The starting design was an antibody Fv set against the largely helical surface of a protein annotated as a beta-lactamase from an unclassified Sulfurovum, possibly a single domain of it. All structures and binding changes described here were computed, and none was measured.

Target: MATLQEAIDAFNNNELELSFKLFHELKSTNDADVLFYIGLHYKEGYGTAVDMDNALYYWKKANNKGSLDAKYRLLEITQTTSQCCKN

Starting design: VH: EVKLLESGGGLVKPGGSLKLSCTASGINFEDYAMSWVRQIPEKRLEWVASILVMNDAFYPDSVAGRFTISRDNVRNILYLQMSSLRSEDTALYYCARIFKLDYWGQGTLVTVSS VL: DIVMTQAAFSNPVTLGTSASISCRSTKSLVDSDGVNYLYWYLQKPGQSPQLLIYQNSKRFSGVPNRFSSSGSGTDFTLRISRVEAEDVGVYYCAQILEFLLTFGGGTKLEIK

Predicted structure:
């Protein structure tokens, strides 16, 4: 089984089919970072077709497990579309 | 093999301006929130600015209104525009990935002195 | 608004023995998800900070299991079993509960 760091390394080397496969192999760990990266792959179409329903599903799970990356991705998506002026 | 490299530091007089850059390689830069953290010469680490993936930016009161963080996702560069500089801003400035602070550069030194 | 407090120096330790470094916050760092948003960094002489432990419980990749962190809420302790010479440096705790980051003042590990 690949480690989280090996999956992240594949992602950062733009081996996106591999990174998607490795993160899915790690899914059973329920690690917040693993769930965040799965959501990211679905959001951007990295190694898979774009799928916003899965992206939001996995990011909500990641946020519930402590992913601040997922929390702020969800926050920016919702607040950008309804954002009032800041000064 | 993530590498973050800061540049643009130097000596500047109080009230002056300076723009720092951080070039990122070995990382999918556009997919990460980024930050600037400074280290005052006697060891204190202080957060300076953060920018999220969709460009929402955040600052502590100590620099709000004087510093602006921005990013260029085509060139993989993080910026910090500093203005109205004070002697208290003298520090080694690091760029880092936010939320874990797991990737840090080596820092660029800013000295604000007459 | 959150203040992170550390003693500037640890109690000196002999190589091969354990060291403990304390960190206290003015507000609870545990969120509704049960996670403590408390982080530990080591800055070795002449180097940038490096992540040791995130969320008070997870060791970063490549960090030996002789590093562990305990506590919850406002009081946290980093423990280093079998201290080695390369562990010398300044240890920082940090909170990242909200997007505002706050660091402790750092604790220098001293070896007899």
């Amino acid at each position: 089984m690949a480690t989280l760091q090996e999956a992240i390394d594949a992602f950062n080397n733009n081996e996106l089919e591999l990174s998607f496969k490795l993160f899915h192999e790690l899914k059973s760990t329920n690690d917040a970072d693993v769930l965040f990266y799965i959501g990211l792959h679905y959001k951007e179409g990295y190694g898979t077709a774009v799928d916003m329903d899965n992206a939001l599903y996995y990011w909500k799970k990641a946020n519930n497990k402590g992913s601040l990356d997922a929390k702020y991705r969800l926050l920016e998506i919702t607040q950008t579309t309804s954002q009032c002026c800041k000064n | 093999e993530v590498k973050l490299l800061e540049s643009g530091g130097g000596l500047v007089k109080p009230g002056g301006s300076l723009k720092l850059s951080c070039t990122a390689s070995g990382i999918n830069f556009e997919d990460y929130a980024m930050s600037w953290v400074r280290q005052i010469p006697e060891k204190r680490l202080e957060w300076v600015a953060s920018i999220l993936v969709m460009n929402d930016a955040f600052y502590p009161d100590s620099v709000a209104g004087r510093f602006t963080i921005s990013r260029d996702n085509v060139r993989n560069i993080l910026y910090l525009q500093m203005s109205s500089l004070r002697s208290e801003d003298t520090a080694l400035y690091y760029c880092a990935r936010i939320f874990k602070l797991d990737y840090w550069g080596q820092g660029t030194l800013v000295t604000v002195s007459s | 608004d959150i203040v992170m407090t550390q003693a500037a120096f640890s109690n000196p330790v002999t190589l091969g023995t354990s060291a403990s470094i304390s960190c206290r916050s003015t507000k609870s760092l545990v969120d509704s998800d049960g996670v403590n948003y408390l982080y530990w960094y080591l800055q070795k002489p002449g180097q940038s900070p490096q992540l040791l432990i995130y969320q008070n419980s997870k060791r970063f990749s490549g960090v030996p299991n002789r590093f562990s962190s305990s506590g919850s809420g406002t009081d946290f302790t980093l423990r280093i079993s079998r201290v080695e010479a390369e562990d010398v440096g300044v240890y920082y705790c940090a909170q990242i509960l909200e997007f505002l980051l706050t660091f402790g003042g750092g604790t220098k590990l001293e070896i007899k």

Binder residues are labelled HC (heavy chain) or LC (light chain) and numbered sequentially along each chain; residues with neither label belong to the target. CDR-H1 lay against Phe11, Asn12 and Tyr46, while CDR-H2 gathered backbone hydrogen bonds around Glu76. CDR-H3 and CDR-L3 covered Leu68 and Tyr72, and the other light-chain loops met the backbone at Gly66. Each mutant was made from, and compared with, the best design so far, called the reference.

## Mutant 1: LC 39

Glutamate in place of LC Tyr39 gave a large predicted loss. The tyrosine, in CDR-L1, had only grazed Leu68, and the mutant could not be placed reliably on the target. So marginal a contact did not explain the result, though the ring may have supported the surrounding loops.

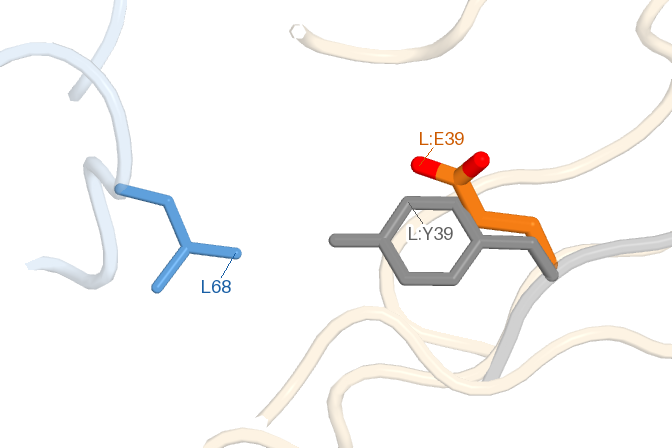
Glutamate (new, orange) in place of LC Tyr39 (old, gray) near Leu68 (target, blue), overlaid on the reference pose. Throughout, dashed lines are the polar contacts of just the one model drawn; the description keeps to bonds found in a majority of the models.

## Mutant 2: HC 99 and LC 96

Leucines in place of HC Phe99 and LC Ile96 were predicted to diminish binding sharply. These CDR3 positions kept their partners: Leu68, Asp69 and Tyr72 for the first, Leu68 for the second. However, LC Tyr37 lost its hydrogen bond to Gly66, and LC Lys58 its salt bridge to target Asp31. Shape, beyond hydrophobicity alone, probably mattered at one or both sites.

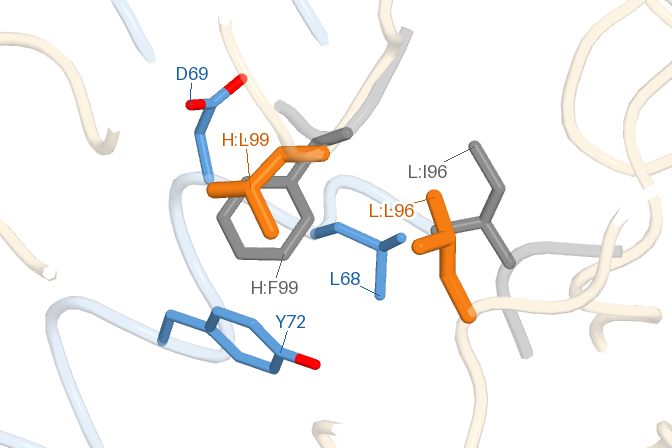
Leucines in place of HC Phe99 and LC Ile96, with Leu68, Asp69 and Tyr72.

## Mutant 3: HC 31

With isoleucine in place of HC Asp31, the Fv was expected to be a much weaker binder. Packing against Phe11 and Leu40 survived, but the salt bridge to Arg73 and hydrogen bond to Tyr46 disappeared, and neighbouring CDR-H1 contacts loosened. The carboxylate apparently earned its place despite the like charge of nearby Glu44.

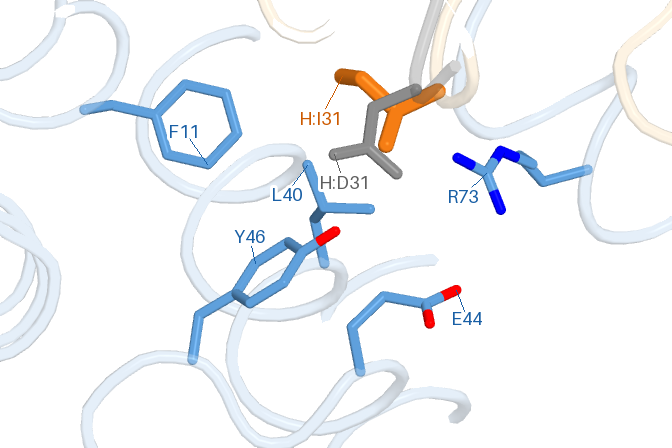
Isoleucine in place of HC Asp31, with Phe11, Leu40, Glu44, Tyr46 and Arg73.

## Mutant 4: HC 52 and LC 33

Phenylalanine in place of HC Leu52 and glycine in place of LC Asp33 brought a predicted loss. The larger CDR-H2 side chain met only the same partners, Tyr72 and Glu76, while the glycine gave up glancing contacts with Asn63, Asn64 and Gly66. Either mutation could have been responsible.

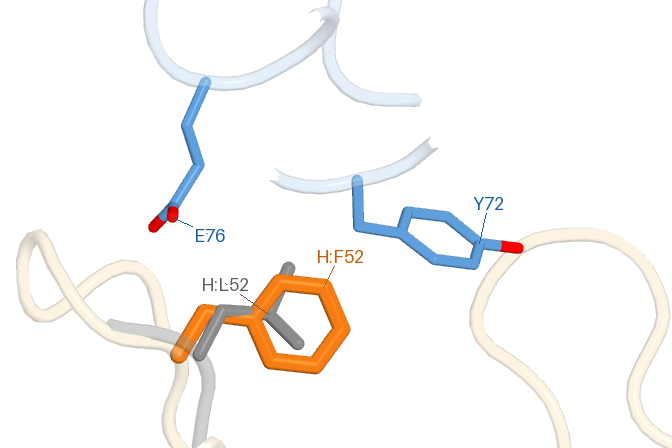
Phenylalanine in place of HC Leu52, with Tyr72 and Glu76.

## Mutant 5: HC 56 and LC 35

Isoleucine in place of HC Asp56, with asparagine in place of LC Val35, was predicted to boost binding. The aspartate had formed a salt bridge with Lys86 and a backbone hydrogen bond to Glu76, but also put a negative charge beside that glutamate. Isoleucine surrendered both bonds and rested against Glu76 and Gln79.

In CDR-L1, where valine had skimmed Lys65 and Gly66, asparagine settled against both and hydrogen-bonded to the Asn64 backbone. Relief of repulsion and a better match to exposed backbone were both plausible causes. This mutant became the reference.

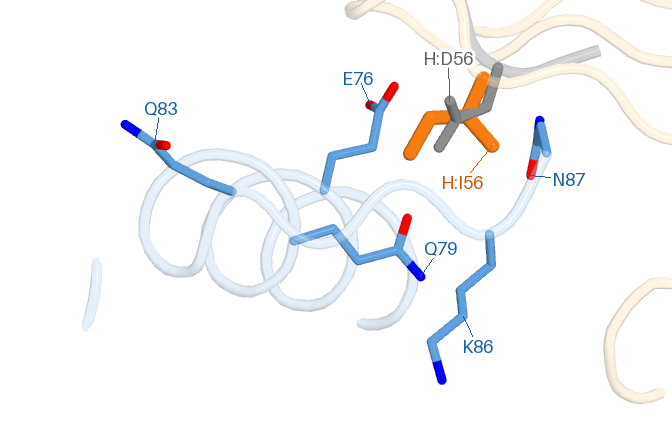
Isoleucine in place of HC Asp56, with Glu76, Gln79 and Lys86.

## Mutant 6: LC 33 and 35

Serine in place of LC Asp33 and aspartate in place of LC Asn35 produced a large predicted loss. Serine found no lasting partner where contact had already been faint, and the new aspartate lost the bond to Asn64. An amide can donate a hydrogen bond to a backbone carbonyl whereas a carboxylate cannot, which may have been the difference.

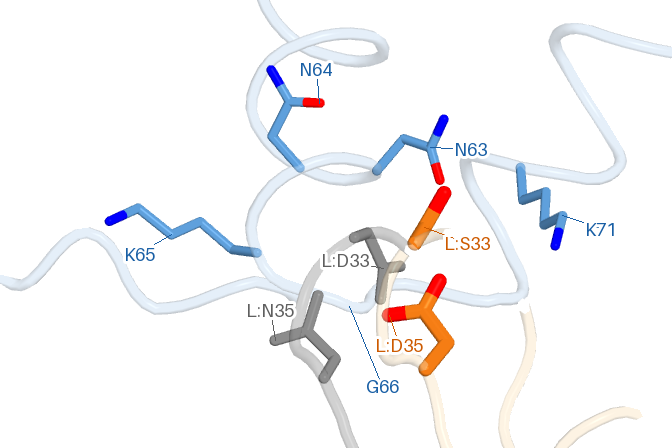
Serine in place of LC Asp33 and aspartate in place of LC Asn35, with Asn63 through Gly66 and Lys71.

## Mutant 7: HC 52 and 56

Glycine in place of HC Leu52 and threonine in place of HC Ile56 left predicted binding about the same. The leucine's packing against Tyr72 and Glu76 vanished, but threonine contacted both and hydrogen-bonded to Glu76 and Gln79, while the glycine backbone bonded to Tyr72. The exchanges seemed to cancel, and the reference stood.

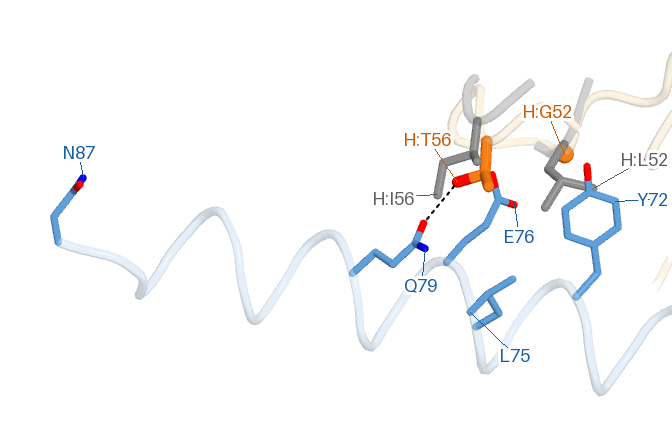
Glycine in place of HC Leu52 and threonine in place of HC Ile56, with Tyr72, Glu76 and Gln79.

## Mutant 8: LC 99

Tryptophan in place of LC Phe99 made no appreciable predicted difference and was not kept. This CDR-L3 residue still lay against Tyr72, trading contact with Leu75 for a hydrogen bond from its backbone to Tyr72. Either aromatic ring appeared adequate.

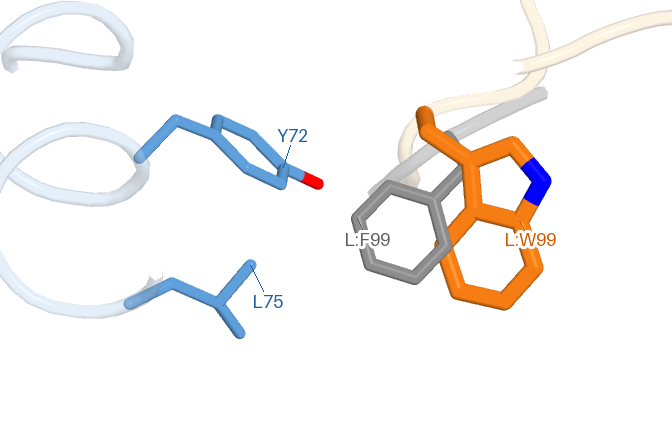
Tryptophan in place of LC Phe99, with Tyr72 and Leu75.

## Mutant 9: HC 52 and 54

The mutant with serines in place of HC Leu52 and HC Met54 was expected to be a weaker binder. Both serines hydrogen-bonded to Glu76, but the old side chains' packing across Tyr72, Glu76 and Thr80 was gone, as was the backbone bond from HC Val53 to Glu76. Here, new hydroxyls apparently could not repay the lost contacts.

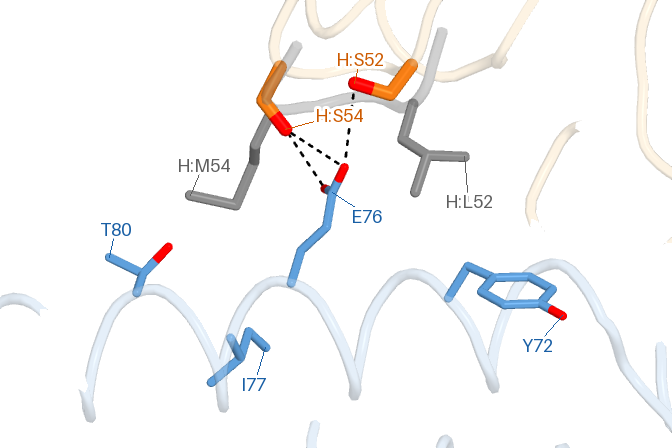
Serines in place of HC Leu52 and HC Met54, with Tyr72, Glu76 and Thr80.

## Mutant 10: HC 54 and 98

Threonine in place of HC Met54 and lysine in place of HC Ile98 were predicted to diminish binding. The lysine turned a faint CDR-H3 contact with Asp69 into a salt bridge. Threonine, however, no longer reached Thr80, and CDR-H1 lost its bridge to Arg73 and some packing against Phe11. Those losses presumably outweighed the new charge pairing.

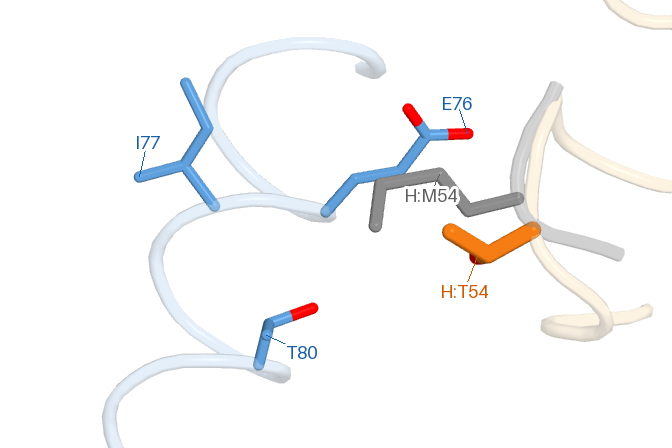
Threonine in place of HC Met54, with Glu76, Ile77 and Thr80.

## Mutant 11: HC 32 and 57

Isoleucine in place of HC Tyr32, together with phenylalanine in place of HC Ala57, led to a large predicted loss. The tyrosine had lain against Phe11 and target Tyr37, hydrogen-bonding to the latter; isoleucine held neither. HC position 57 made no stable contact before or after, which pointed toward the missing tyrosine without isolating it.

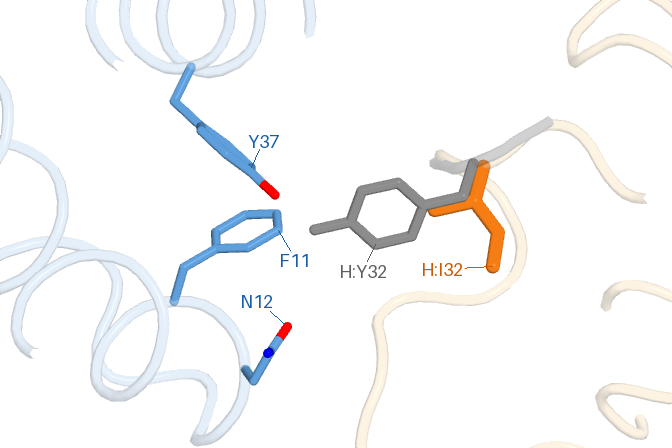
Isoleucine in place of HC Tyr32, with target Phe11, Asn12 and Tyr37.

## Mutant 12: HC 32 and LC 61

Aspartate in place of HC Tyr32 and leucine in place of LC Ser61 were expected to make a far weaker binder. In CDR-L2, leucine lay against Leu4 and Gln5, where serine had only brushed Gln5. Aspartate kept none of the tyrosine's contacts, again suggesting that the aromatic patch needed a ring against it.

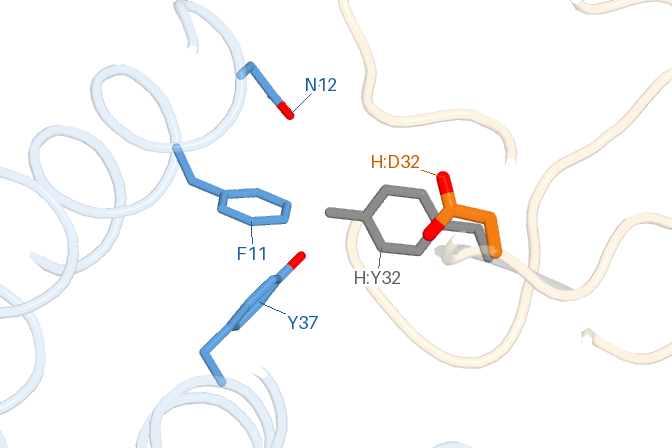
Aspartate in place of HC Tyr32, with target Phe11, Asn12 and Tyr37.

## Mutant 13: HC 28

Serine in place of HC Asn28 was predicted to be roughly neutral, and the reference was retained. Serine still touched Phe11 but lacked the asparagine's hydrogen bond to its backbone, so that bond probably contributed little.

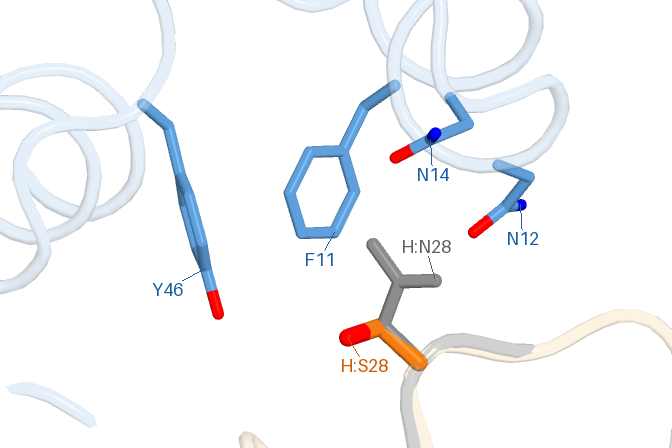
Serine in place of HC Asn28, with Phe11, Asn12, Asn14 and Tyr46.

## Mutant 14: HC 28

Lysine in place of HC Asn28 gave a predicted gain and was carried forward. It too lacked the bond to Phe11, but stretched across Phe11, Leu16 and Tyr46, hydrogen-bonding to Asn14 and, through its backbone, to Asn12. Reach was the likely advantage: a long aliphatic stem could cover hydrophobic surface that asparagine and serine missed.

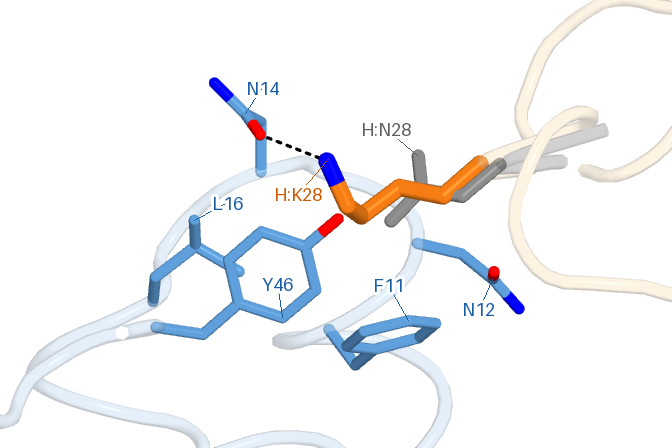
Lysine in place of HC Asn28, with Phe11, Asn12, Asn14, Leu16 and Tyr46.

## Mutant 15: HC 58 and 102

With tyrosine in place of HC Phe58 and glutamate in place of HC Asp102, the mutant was expected to be a stronger binder, and it became the reference. Neither original residue had engaged the target steadily. The CDR-H2 tyrosine now just reached Leu75, the CDR-H3 glutamate stayed out of contact, and LC Lys58 regained its salt bridge with target Asp31. Direct contacts did not explain the improvement.

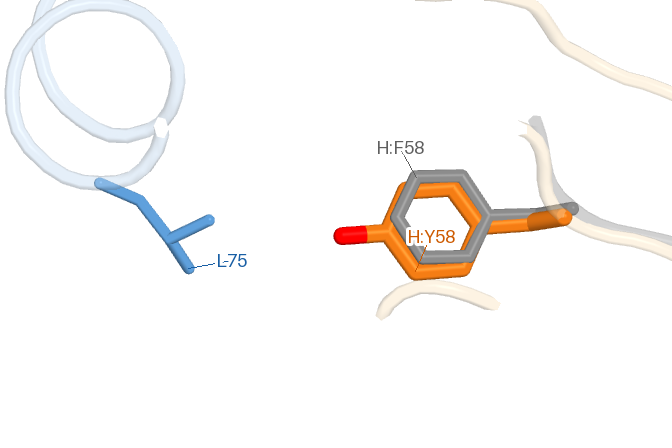
Tyrosine in place of HC Phe58, with Leu75.

## Mutant 16: HC 32 and 53

Arginine in place of HC Tyr32 and threonine in place of HC Val53 resulted in a predicted loss. Arginine preserved the hydrogen bonds to Asn12 and target Tyr37, but not the packing against Phe11. Threonine kept the valine's contacts and added a bond to Glu76, while HC Asn55 lost its own. Polar contacts seemed an incomplete substitute for the ring, although the two mutations were not separated.

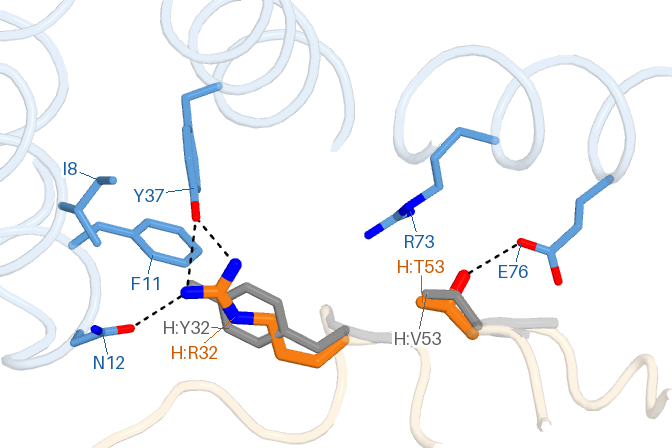
Arginine in place of HC Tyr32 and threonine in place of HC Val53, with target Phe11, Asn12, Tyr37, Arg73 and Glu76.

## The final design and the target's preferences

The best design was mutant 15, which carried HC Lys28, HC Ile56, HC Tyr58, HC Glu102 and LC Asn35. Its interface was modelled with confidence, and it showed a large predicted gain over the start.

Final design: VH: EVKLLESGGGLVKPGGSLKLSCTASGIKFEDYAMSWVRQIPEKRLEWVASILVMNIAYYPDSVAGRFTISRDNVRNILYLQMSSLRSEDTALYYCARIFKLEYWGQGTLVTVSS VL: DIVMTQAAFSNPVTLGTSASISCRSTKSLVDSDGNNYLYWYLQKPGQSPQLLIYQNSKRFSGVPNRFSSSGSGTDFTLRISRVEAEDVGVYYCAQILEFLLTFGGGTKLEIK

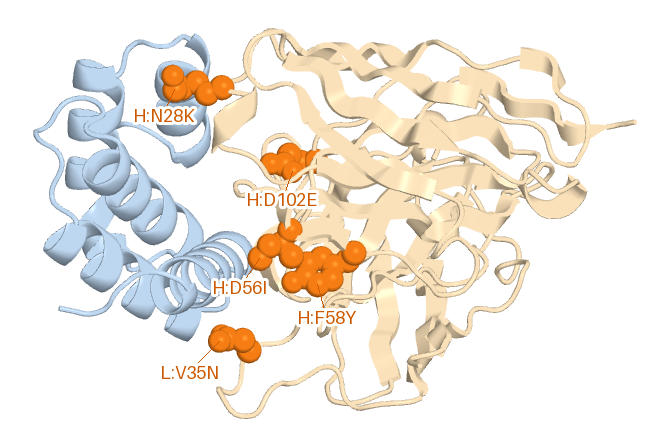
The final complex, with the target pale blue, the binder pale orange and side chains that differ from the start as orange spheres.

Around Phe11, the predictions favored a long, polar-tipped side chain at HC 28, an aspartate at HC 31 to meet Arg73 and Tyr46, and a tyrosine at HC 32 that could both pack and hydrogen-bond. Around Glu76, they favored CDR-H2 backbone bonds supported by packing from HC Leu52 and HC Met54, with an uncharged residue at HC 56; glycine at HC 52 was tolerated alongside HC Thr56. Leu68 and Tyr72 were well served by HC Phe99, LC Ile96 and an aromatic ring at LC 99, and the Asn64 backbone by a hydrogen-bond donor at LC 35.

The predictions disfavored removing the HC Asp31 carboxylate or putting glutamate at LC 39. From paired mutations, and so less certainly, they also argued against replacing HC Tyr32, shortening HC Met54, reshaping the hydrophobic CDR3 contacts or placing an acid at LC 35. Adding a hydrogen bond or salt bridge did not reliably compensate for giving up established packing.